# Tuning an antibody Fv against a ferredoxin-type protein

The target is a 4Fe-4S ferredoxin-type domain-containing protein.

Target sequence: MRVDGTFIGVQVDDAAAQDGAIAAKLTEVCPVDIFADAGGTVQVVEGNVDECVLCRLCMDATPAGTVTILKLYDDEATLA

Starting Fv, with heavy (H:) and light (L:) chains each numbered sequentially: VH: QVQLKQSDAELVKPGASVKISCKASGYTFIGYPIHWVKQKPEQGLDWIGYIQINYGLTKYNEKFKDKVTLTADKSSSTASMHLNSLTSEDSAVYFCKRNGKHGTYWGQGTTLTVSS VL: DILMTQSHKFMSTSVGDRVSITCKASQDVIALLAWYQQKPGRSPKVLIYSASTRATGVPDRFTGSGSGTDFTLTISNVQSEDLTDYFCQQIAHTVTTFGVGTKLELK

Predicted starting complex, target first:
Amino acid sequence: MRVDGTFIGVQVDDAAAQDGAIAAKLTEVCPVDIFADAGGTVQVVEGNVDECVLCRLCMDATPAGTVTILKLYDDEATLA
Amino acid sequence: QVQLKQSDAELVKPGASVKISCKASGYTFIGYPIHWVKQKPEQGLDWIGYIQINYGLTKYNEKFKDKVTLTADKSSSTASMHLNSLTSEDSAVYFCKRNGKHGTYWGQGTTLTVSS
Amino acid sequence: DILMTQSHKFMSTSVGDRVSITCKASQDVIALLAWYQQKPGRSPKVLIYSASTRATGVPDRFTGSGSGTDFTLTISNVQSEDLTDYFCQQIAHTVTTFGVGTKLELK
């Protein structure tokens, strides 16, 4: 799944988005509540996407390739 | 503790401009956007826009884009909202706010009165 | 923009009663809704986020319910300090929008 704000895009692997442990972890670690747990599935809160502070906590707390953060203001460069 | 301290109430004439400031303390200023909200009596709240200080970028609600300019000064941890070409419709209480984990932090509000 | 409608601008109640304040979204906002309390001359205070989760320090007498388009804030055992303004906010879409509020008054 992919949800874009004005400046930031958030991408979550489709299979991982259905994993209740991933949903719980992403909801826990994001300091600005970009993620919500919708009945054991990942919800990306569109209204909060541009709140992203580029902290990497969501990427670091989940398996590689689970979450991708795109800097739309920088030619969609991914957050390393 | 997170604190947003806004500038004092303003009384201004129609056609003038005004700057409302919001000084942040108790957290890393550039790490969170500052939002601005307008509240008129009996009309509820309107979201004006935000400044993402980390990226140096702003987004405006379309209804305010020609009225408002948002800026931030990193050295003083102060966000500012500039309103131009003031009319009586701009009379309101203006809040700055910062979102956070499971909550929000609001400034105390700044009352703007536009009167001839 | 998503219109948030609170059908009652004023509601009358008594201390100790149970009251429910409603909020309706013009589009599906799932559970991405917050409830605020605002006392006169003060800034808003978040009570409920994600439709039903109580913010830290908020008493158990405040409960939120609903999903999709229809949401309710319920106050059981109303206290005198609860006689103030309440409004909802959706955060499902980039232009966040608010209800106009419901003022809870002494009957």
């Amino acid at each position: 799944m992919r949800v874009d704000g004005t400046f930031i895009g958030v991408q979550v692997d489709d299979a991982a988005a259905q994993d209740g442990a991933i949903a719980a972890k992403l909801t826990e670690v994001c300091p600005v509540d970009i993620f919500a747990d919708a009945g054991g599935t990942v919800q990306v809160v569109e209204g909060n996407v541009d709140e992203c502070v580029l902290c990497r906590l969501c990427m670091d707390a989940t398996p590689a390739g689970t979450v991708t953060i795109l800097k739309l203001y920088d030619d969609e460069a991914t957050l390393a | 503790q997170v604190q947003l301290k806004q500038s004092d109430a303003e009384l201004v004439k129609p056609g003038a401009s005004v700057k409302i400031s919001c000084k942040a303390s108790g957290y890393t200023f550039i790490g969170y956007p500052i939002h601005w909200v307008k509240q008129k009596p009996e009309q509820g709240l309107d979201w004006i826009g935000y400044i993402q200080i980390n990226y140096g970028l702003t987004k405006y609600n379309e209804k305010f884009k020609d009225k408002v300019t948002l800026t931030a000064d990193k050295s003083s941890s102060t966000a500012s909202m500039h309103l131009n070409s003031l009319t009586s419709e701009d009379s309101a209480v203006y809040f700055c706010k910062r979102n956070g984990k499971h909550g929000t932090y609001w400034g105390q509000g700044t009352t703007l009165t536009v009167s001839s | 923009d998503i219109l948030m409608t609170q059908s009652h601008k004023f509601m009358s109640t008594s201390v100790g009663d149970r009251v429910s304040i409603t909020c309706k979204a013009s589009q599906d906002v799932i559970a991405l809704l917050a409830w605020y309390q605002q006392k006169p001359g003060r800034s808003p205070k978040v009570l409920i986020y994600s439709a039903s989760t109580r913010a830290t320090g908020v008493p158990d007498r405040f409960t939120g319910s609903g999903s999709g388009t229809d949401f309710t804030l319920t106050i059981s055992n109303v206290q005198s300090e609860d006689l103030t303004d309440y409004f909802c906010q959706q955060i499902a879409h980039t232009v966040t929008t608010f209800g106009v509020g419901t003022k809870l008054e002494l009957k």

Every structure and effect on binding described here is a computational prediction, not a measurement.

## L:A92Q

L:Ala92, in CDR-L3, only grazes the target's Glu46 and Gly47 (target residues carry no prefix). What does a longer, polar side chain do here?

Prediction: The mutant scores level with its parent, the best design so far, and is set aside. L:Gln92 forms a backbone-to-backbone hydrogen bond with Gly47, which makes no direct use of the new side chain.

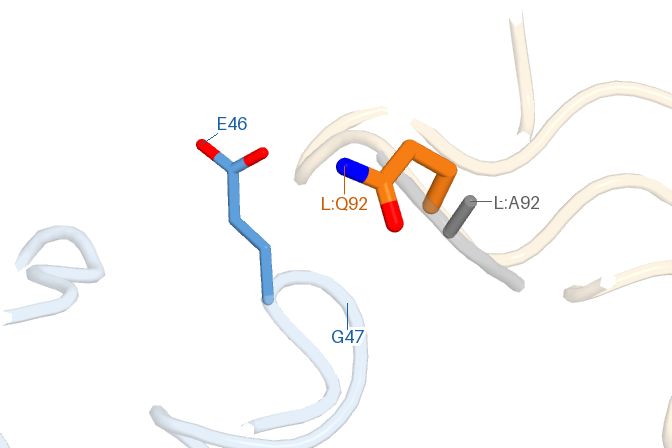
L:A92Q beside Glu46 and Gly47, with the old side chain gray, the new one orange and target residues blue. In every panel, a dashed line is a polar contact in that particular model; some don't hold up in repeat predictions, and the text doesn't count them.

## H:P33L

H:Pro33, in CDR-H1, rests against Glu51. What happens when its ring gives way to leucine?

Prediction: Predicted binding is much stronger, and this mutant becomes the parent. H:Leu33 lies against both Asp50 and Glu51. Nearby, H:Tyr32 gains Val53, H:Tyr55 loses Ile8, and H:Gln52 trades its hydrogen bonds to the target backbone for contact with Phe7. Leucine's longer reach and freer backbone probably let the heavy chain settle into a better fit.

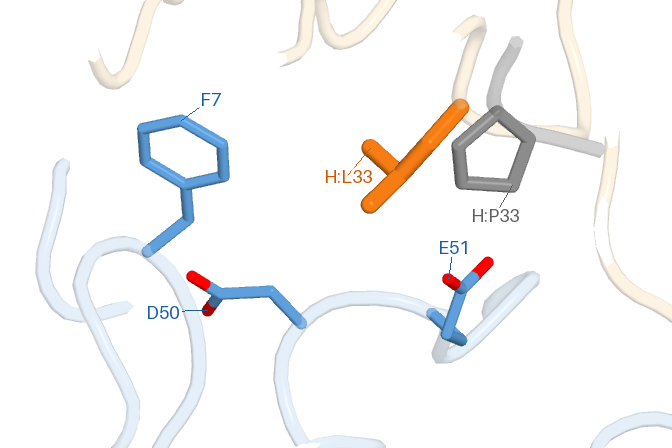
H:P33L with Phe7, Asp50 and Glu51.

## L:A92V

L:Ala92 still sits at the fringe of Glu46 and Gly47. Does a branched, nonpolar replacement matter?

Prediction: The mutant ties with the parent and is not kept. Valine makes the same marginal contact as alanine, so its extra carbons apparently find nothing to cover.

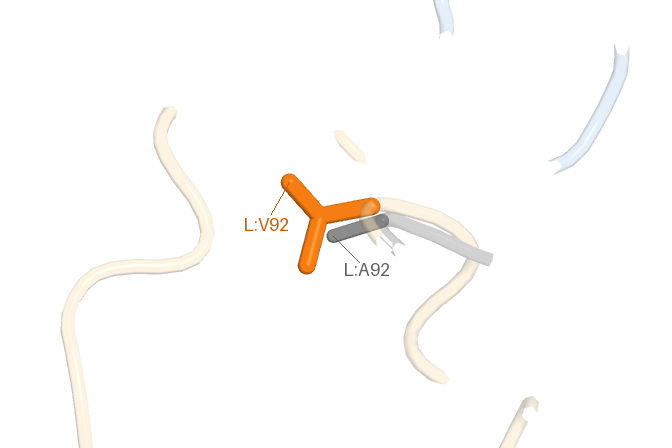
L:A92V, with no target residue near enough to be drawn.

## H:H102G

H:His102, in CDR-H3, hydrogen-bonds to Asp33 through its own backbone. Can it do without a side chain?

Prediction: The mutant scores below the parent, so histidine stays. The hydrogen bond survives, and the contacts do not explain the loss. Glycine may leave the loop too flexible.

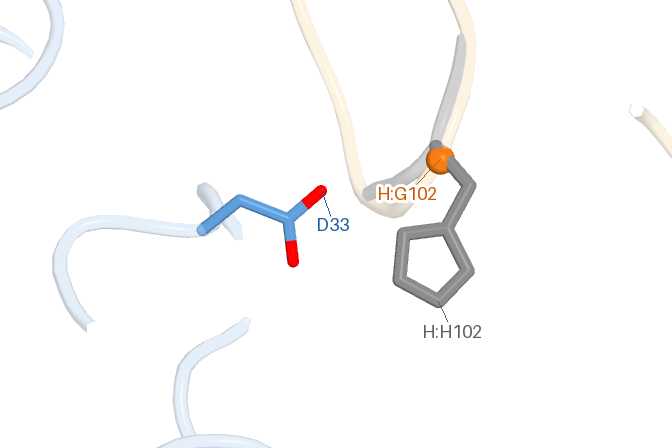
H:H102G next to Asp33.

## H:Y32F/H:L57E

H:Tyr32 covers Val32 and Val53, while H:Leu57, in CDR-H2, leans on Phe7 and Tyr73. What follows from removing a hydroxyl at one site and adding a negative charge at the other?

Prediction: Predicted binding is far weaker, and the pair is dropped. The mutant has no reliably modelled binding position, so its contacts cannot be read. Glutamate beside aromatic rings on an acidic target is a plausible cause, but the replacements are not tested separately.

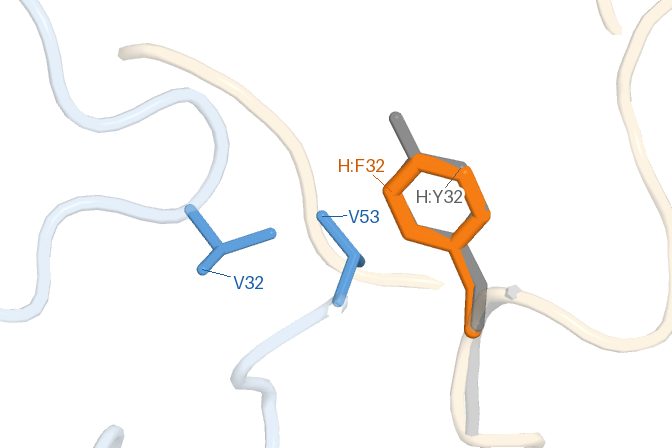
The H:Y32F replacement with Val32 and Val53.

## H:Y32E

The ring of H:Tyr32 spans Val32 and Val53. How does glutamate fare in its place?

Prediction: It scores below the parent and is discarded. H:Glu32 touches Val53 but not Val32. Elsewhere, H:Lys101 gains contact with Asp33 and H:Tyr55 leaves Tyr73. A carboxylate is probably a poor substitute for a broad ring over these nonpolar side chains.

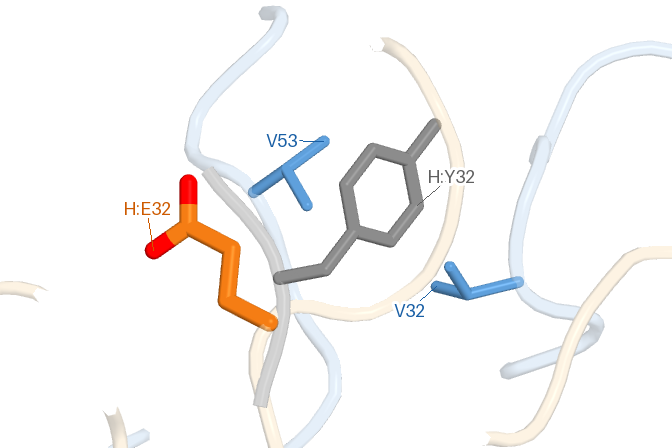
H:Y32E with Val32 and Val53.

## H:N99R/L:H93V

H:Asn99, in CDR-H3, touches and hydrogen-bonds to Glu51, and L:His93, in CDR-L3, just brushes Glu46 and Gly47. What do arginine and valine make of these sites?

Prediction: The mutant scores above the parent and takes its place. H:Arg99 forms a salt bridge with Asp33, hydrogen-bonds to the Val32 backbone and lies along Val32, Asn48 and Glu51. L:Val93 settles against Glu46, and H:Lys101 adds a hydrogen bond to the Glu28 backbone. A long, positive side chain seems well suited to this acidic patch, although the gain belongs to the pair.

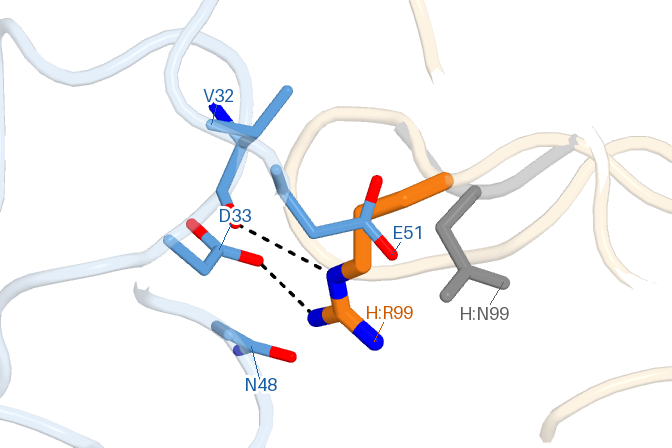
The H:N99R replacement among Val32, Asp33, Asn48 and Glu51.

## H:Y50W/H:L57R

In CDR-H2, H:Tyr50 contacts Phe7 and Asp50 and hydrogen-bonds to the latter, while H:Leu57 meets Phe7 and Tyr73. What comes of a larger ring and another positive charge?

Prediction: The mutant falls far below the parent and is rejected. H:Trp50 keeps both neighbours but lacks the hydrogen bond, and H:Arg57 retains only Phe7. Contacts also vanish between H:Lys59 and Thr6, H:Lys101 and Cys30, and L:Val93 and Glu46. The added bulk may unseat the interface, with either replacement or both responsible.

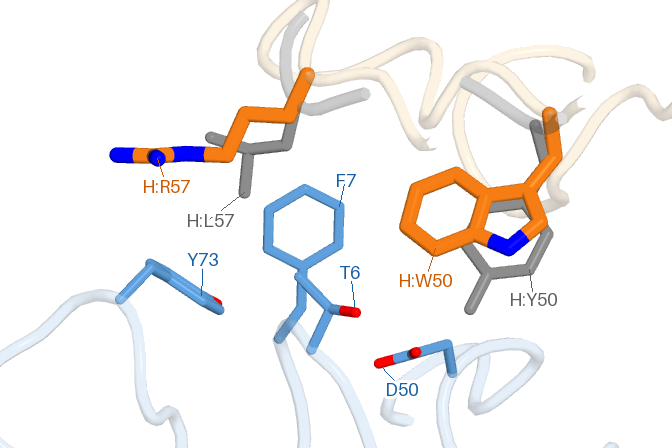
H:Y50W/H:L57R with Thr6, Phe7, Asp50 and Tyr73.

## L:T94I

L:Thr94, in CDR-L3, makes only glancing contact with Glu46 and Gly47. What changes with isoleucine, similarly branched but larger and nonpolar?

Prediction: Predicted binding is stronger, and the replacement is carried forward. L:Ile94 reaches Gly5. Glycine leaves the target backbone exposed, likely offering a surface on which a hydrophobic side chain can sit closely.

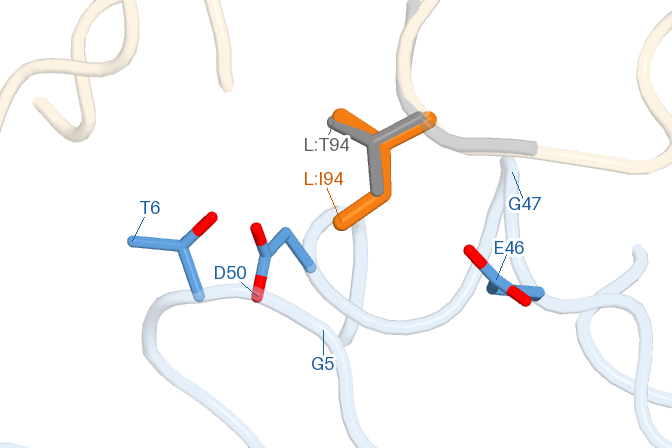
L:T94I with Gly5, Thr6, Glu46, Gly47 and Asp50.

## L:L32Q

L:Leu32, in CDR-L1, lies against Gln43 and Val45. Does an amide change the picture?

Prediction: Predicted binding is about the same, and the parent stands. L:Gln32 keeps both contacts and hydrogen-bonds to Gln43, while H:Arg99 adds contact with Asp33. The new bond may merely repay the cost of taking the amide out of water.

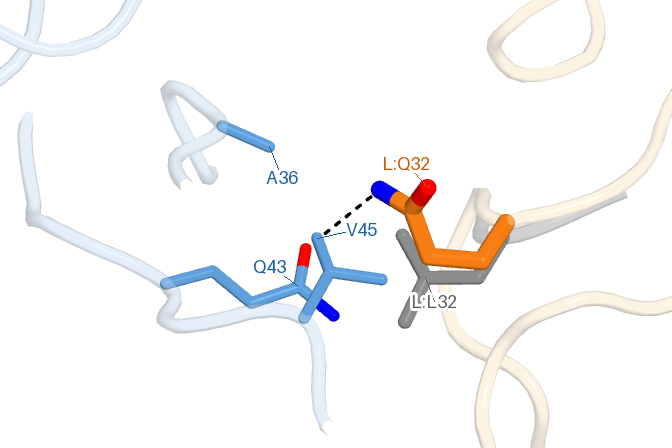
L:L32Q with Ala36, Gln43 and Val45.

## L:I94D

L:Ile94 sits on Gly5. How does the site respond to a short acidic side chain?

Prediction: Predicted binding becomes much weaker, so isoleucine remains. L:Asp94 and H:Lys59 hydrogen-bond to Thr6, but the new carboxylate lies close to Asp50. The Gly5 contact goes, H:Gln52 leaves Phe7, and L:Val93 leaves Glu46. Charge repulsion and lost packing probably outweigh the hydrogen bonds.

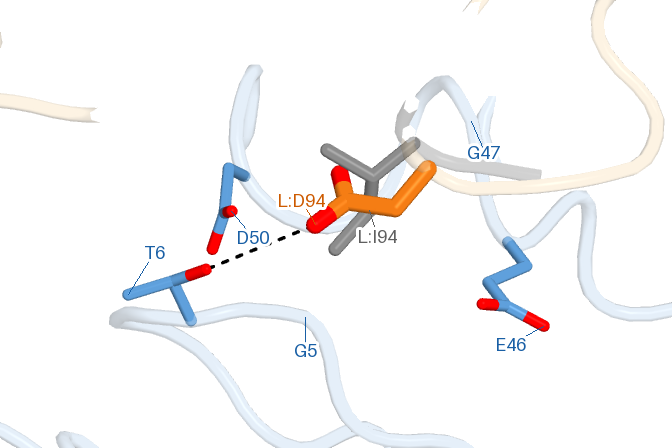
L:I94D with Gly5, Thr6, Glu46, Gly47 and Asp50.

## H:Y32L

H:Tyr32 still rests on Val32 and Val53. Is leucine interchangeable with it?

Prediction: The mutant scores below the parent and is not adopted. H:Leu32 has no lasting contact with the target, and H:Phe29 takes up Val53. H:Arg99 swaps its hydrogen bond to the Val32 backbone for one to Asn48, and H:His102 gains one to Asp33. Since glutamate also falls short here, the ring's shape and reach seem to count beyond simple hydrophobicity.

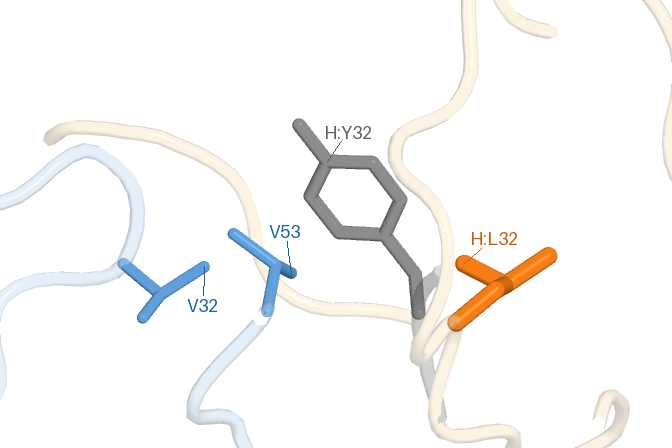
H:Y32L with Val32 and Val53.

## H:Y55H

H:Tyr55, in CDR-H2, leans against Tyr73. What is the effect of a smaller, more polar ring?

Prediction: The mutant scores on a par with the parent, which is retained. H:His55 holds the Tyr73 contact, and H:Arg99 picks up contact with Asp33. Either ring appears sufficient.

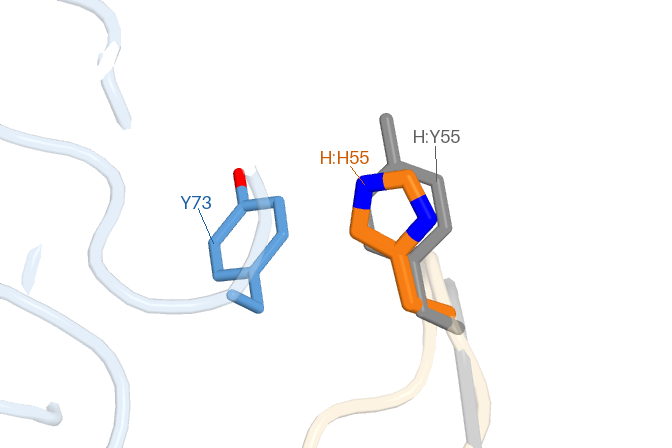
H:Y55H beside Tyr73.

## H:G31R/H:Y32F

H:Gly31, in CDR-H1, skims Cys52 and Val53, next to H:Tyr32 on Val32 and Val53. What happens when the first gains a long side chain and the second loses its hydroxyl?

Prediction: Predicted binding is essentially unchanged, and neither replacement is kept. H:Arg31 touches Val53 and hydrogen-bonds to its backbone, while H:Phe32 covers both valines. The hydroxyl looks dispensable, unless arginine masks its loss. That also casts suspicion on H:L57E in the earlier pair, though the parents differ.

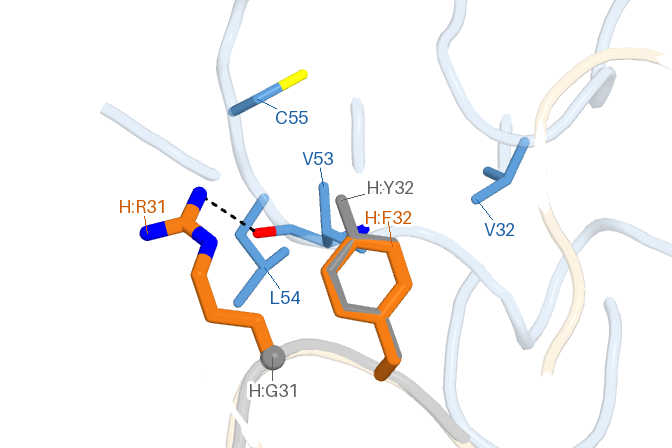
H:G31R/H:Y32F with Val32, Val53, Leu54 and Cys55.

## H:R99S

H:Arg99 pairs with Asp33, bonds to the Val32 backbone and runs along Val32, Asn48 and Glu51. What does a small polar residue do instead?

Prediction: The mutant scores far below the parent, and arginine stays. H:Ser99 touches and hydrogen-bonds to Glu51 alone, much as asparagine did, while H:Lys101 gains contact with Asp33. This single replacement shows that arginine matters, presumably through both reach and charge.

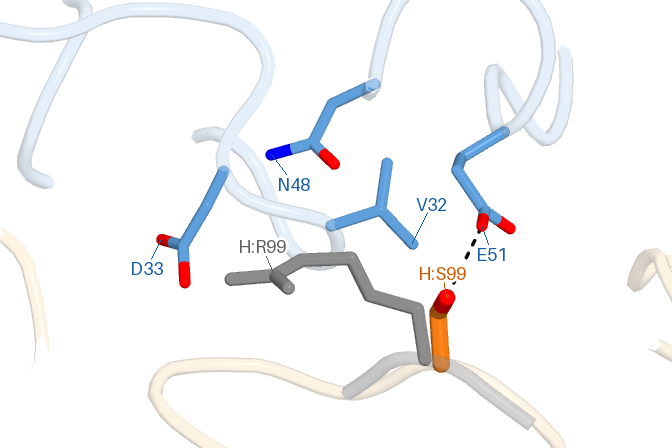
H:R99S with Val32, Asp33, Asn48 and Glu51.

## H:R99Y

H:Arg99 brings both size and charge to Val32, Asp33, Asn48 and Glu51. How does a large, neutral side chain compare?

Prediction: Predicted binding is weaker, though the drop is smaller than with serine, and the parent is kept. H:Tyr99 touches the same residues and hydrogen-bonds to Asp33, but cannot form a salt bridge. H:Lys101 loses hydrogen bonds to the Glu28 and Pro31 backbones, and H:His102 its backbone bond to Asp33. New contacts from H:Lys101 to Asp33 and L:Ala92 to Gly47 do not compensate. Bulk seems to supply only part of what arginine offers.

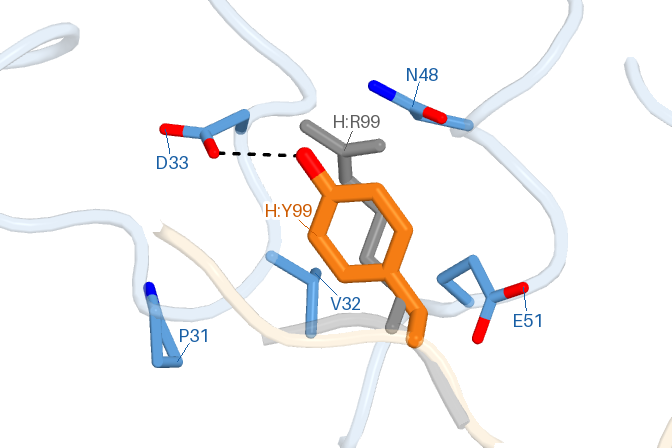
H:R99Y with Pro31, Val32, Asp33, Asn48 and Glu51.

## L:L32I/L:A92Y

L:Leu32 contacts Gln43 and Val45, and L:Ala92 hardly reaches Glu46 and Gly47. What results from an isomer at the first site and a large ring at the second?

Prediction: The mutant scores about even with the parent and is not taken forward. L:Ile32 keeps leucine's contacts, and L:Tyr92 makes the backbone hydrogen bond to Gly47 seen with glutamine. L:Ile91 gains contact with Gly47 and L:Ile94 with Glu46. Both mutated sites appear tolerant, in keeping with their earlier replacements.

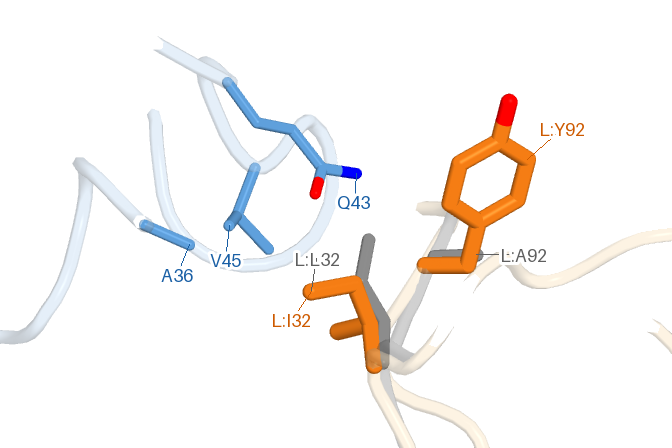
L:L32I/L:A92Y with Ala36, Gln43 and Val45.

## The resulting design

The best design carries H:P33L/H:N99R/L:H93V/L:T94I. Its predicted binding is much stronger than that of the starting Fv, and its interface is modelled with confidence.

Final sequence: VH: QVQLKQSDAELVKPGASVKISCKASGYTFIGYLIHWVKQKPEQGLDWIGYIQINYGLTKYNEKFKDKVTLTADKSSSTASMHLNSLTSEDSAVYFCKRRGKHGTYWGQGTTLTVSS VL: DILMTQSHKFMSTSVGDRVSITCKASQDVIALLAWYQQKPGRSPKVLIYSASTRATGVPDRFTGSGSGTDFTLTISNVQSEDLTDYFCQQIAVIVTTFGVGTKLELK

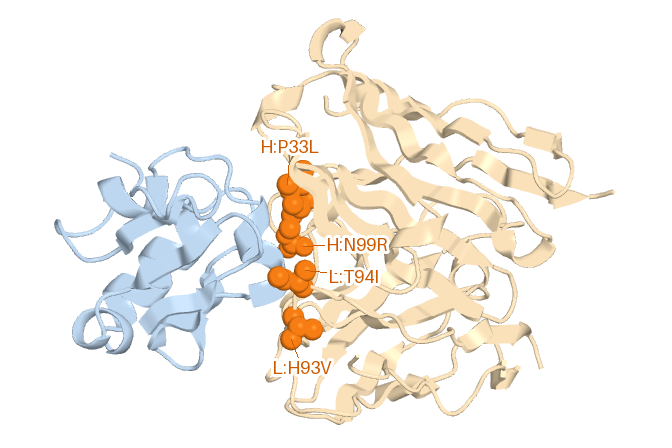
The final complex, with the target pale blue, the binder pale orange and side chains that differ from the start as orange spheres.

## What this target wants from a binder

The predictions favor a long, positive side chain at H:99, where arginine reaches Asp33 and lies across Val32, Asn48 and Glu51. Beside it, H:Lys101 also pairs with Asp33 and bonds to the backbone of Thr27, Glu28, Cys30 and Pro31, while H:His35 hydrogen-bonds to Glu51. Neither is tested by replacement.

Around this polar centre, they favor close packing: leucine at H:33 against Asp50 and Glu51, an aromatic ring at H:32 over Val32 and Val53, and isoleucine at L:94 on Gly5. H:Tyr50 and H:Leu57 are best retained around Phe7, although the evidence comes only from paired replacements. L:Val93 on Glu46 likewise has no test of its own. L:32, L:92 and H:55 accept the alternatives tried without benefit, even when hydrogen bonds are added.

The predictions argue against acidic residues at L:94, H:32 and probably H:57, against glycine at H:102, and against giving up either the ring at H:32 or the length and charge at H:99. Positive charge is no general remedy on this acidic target: of the arginines tried, only the one that finds a carboxylate partner accompanies stronger predicted binding.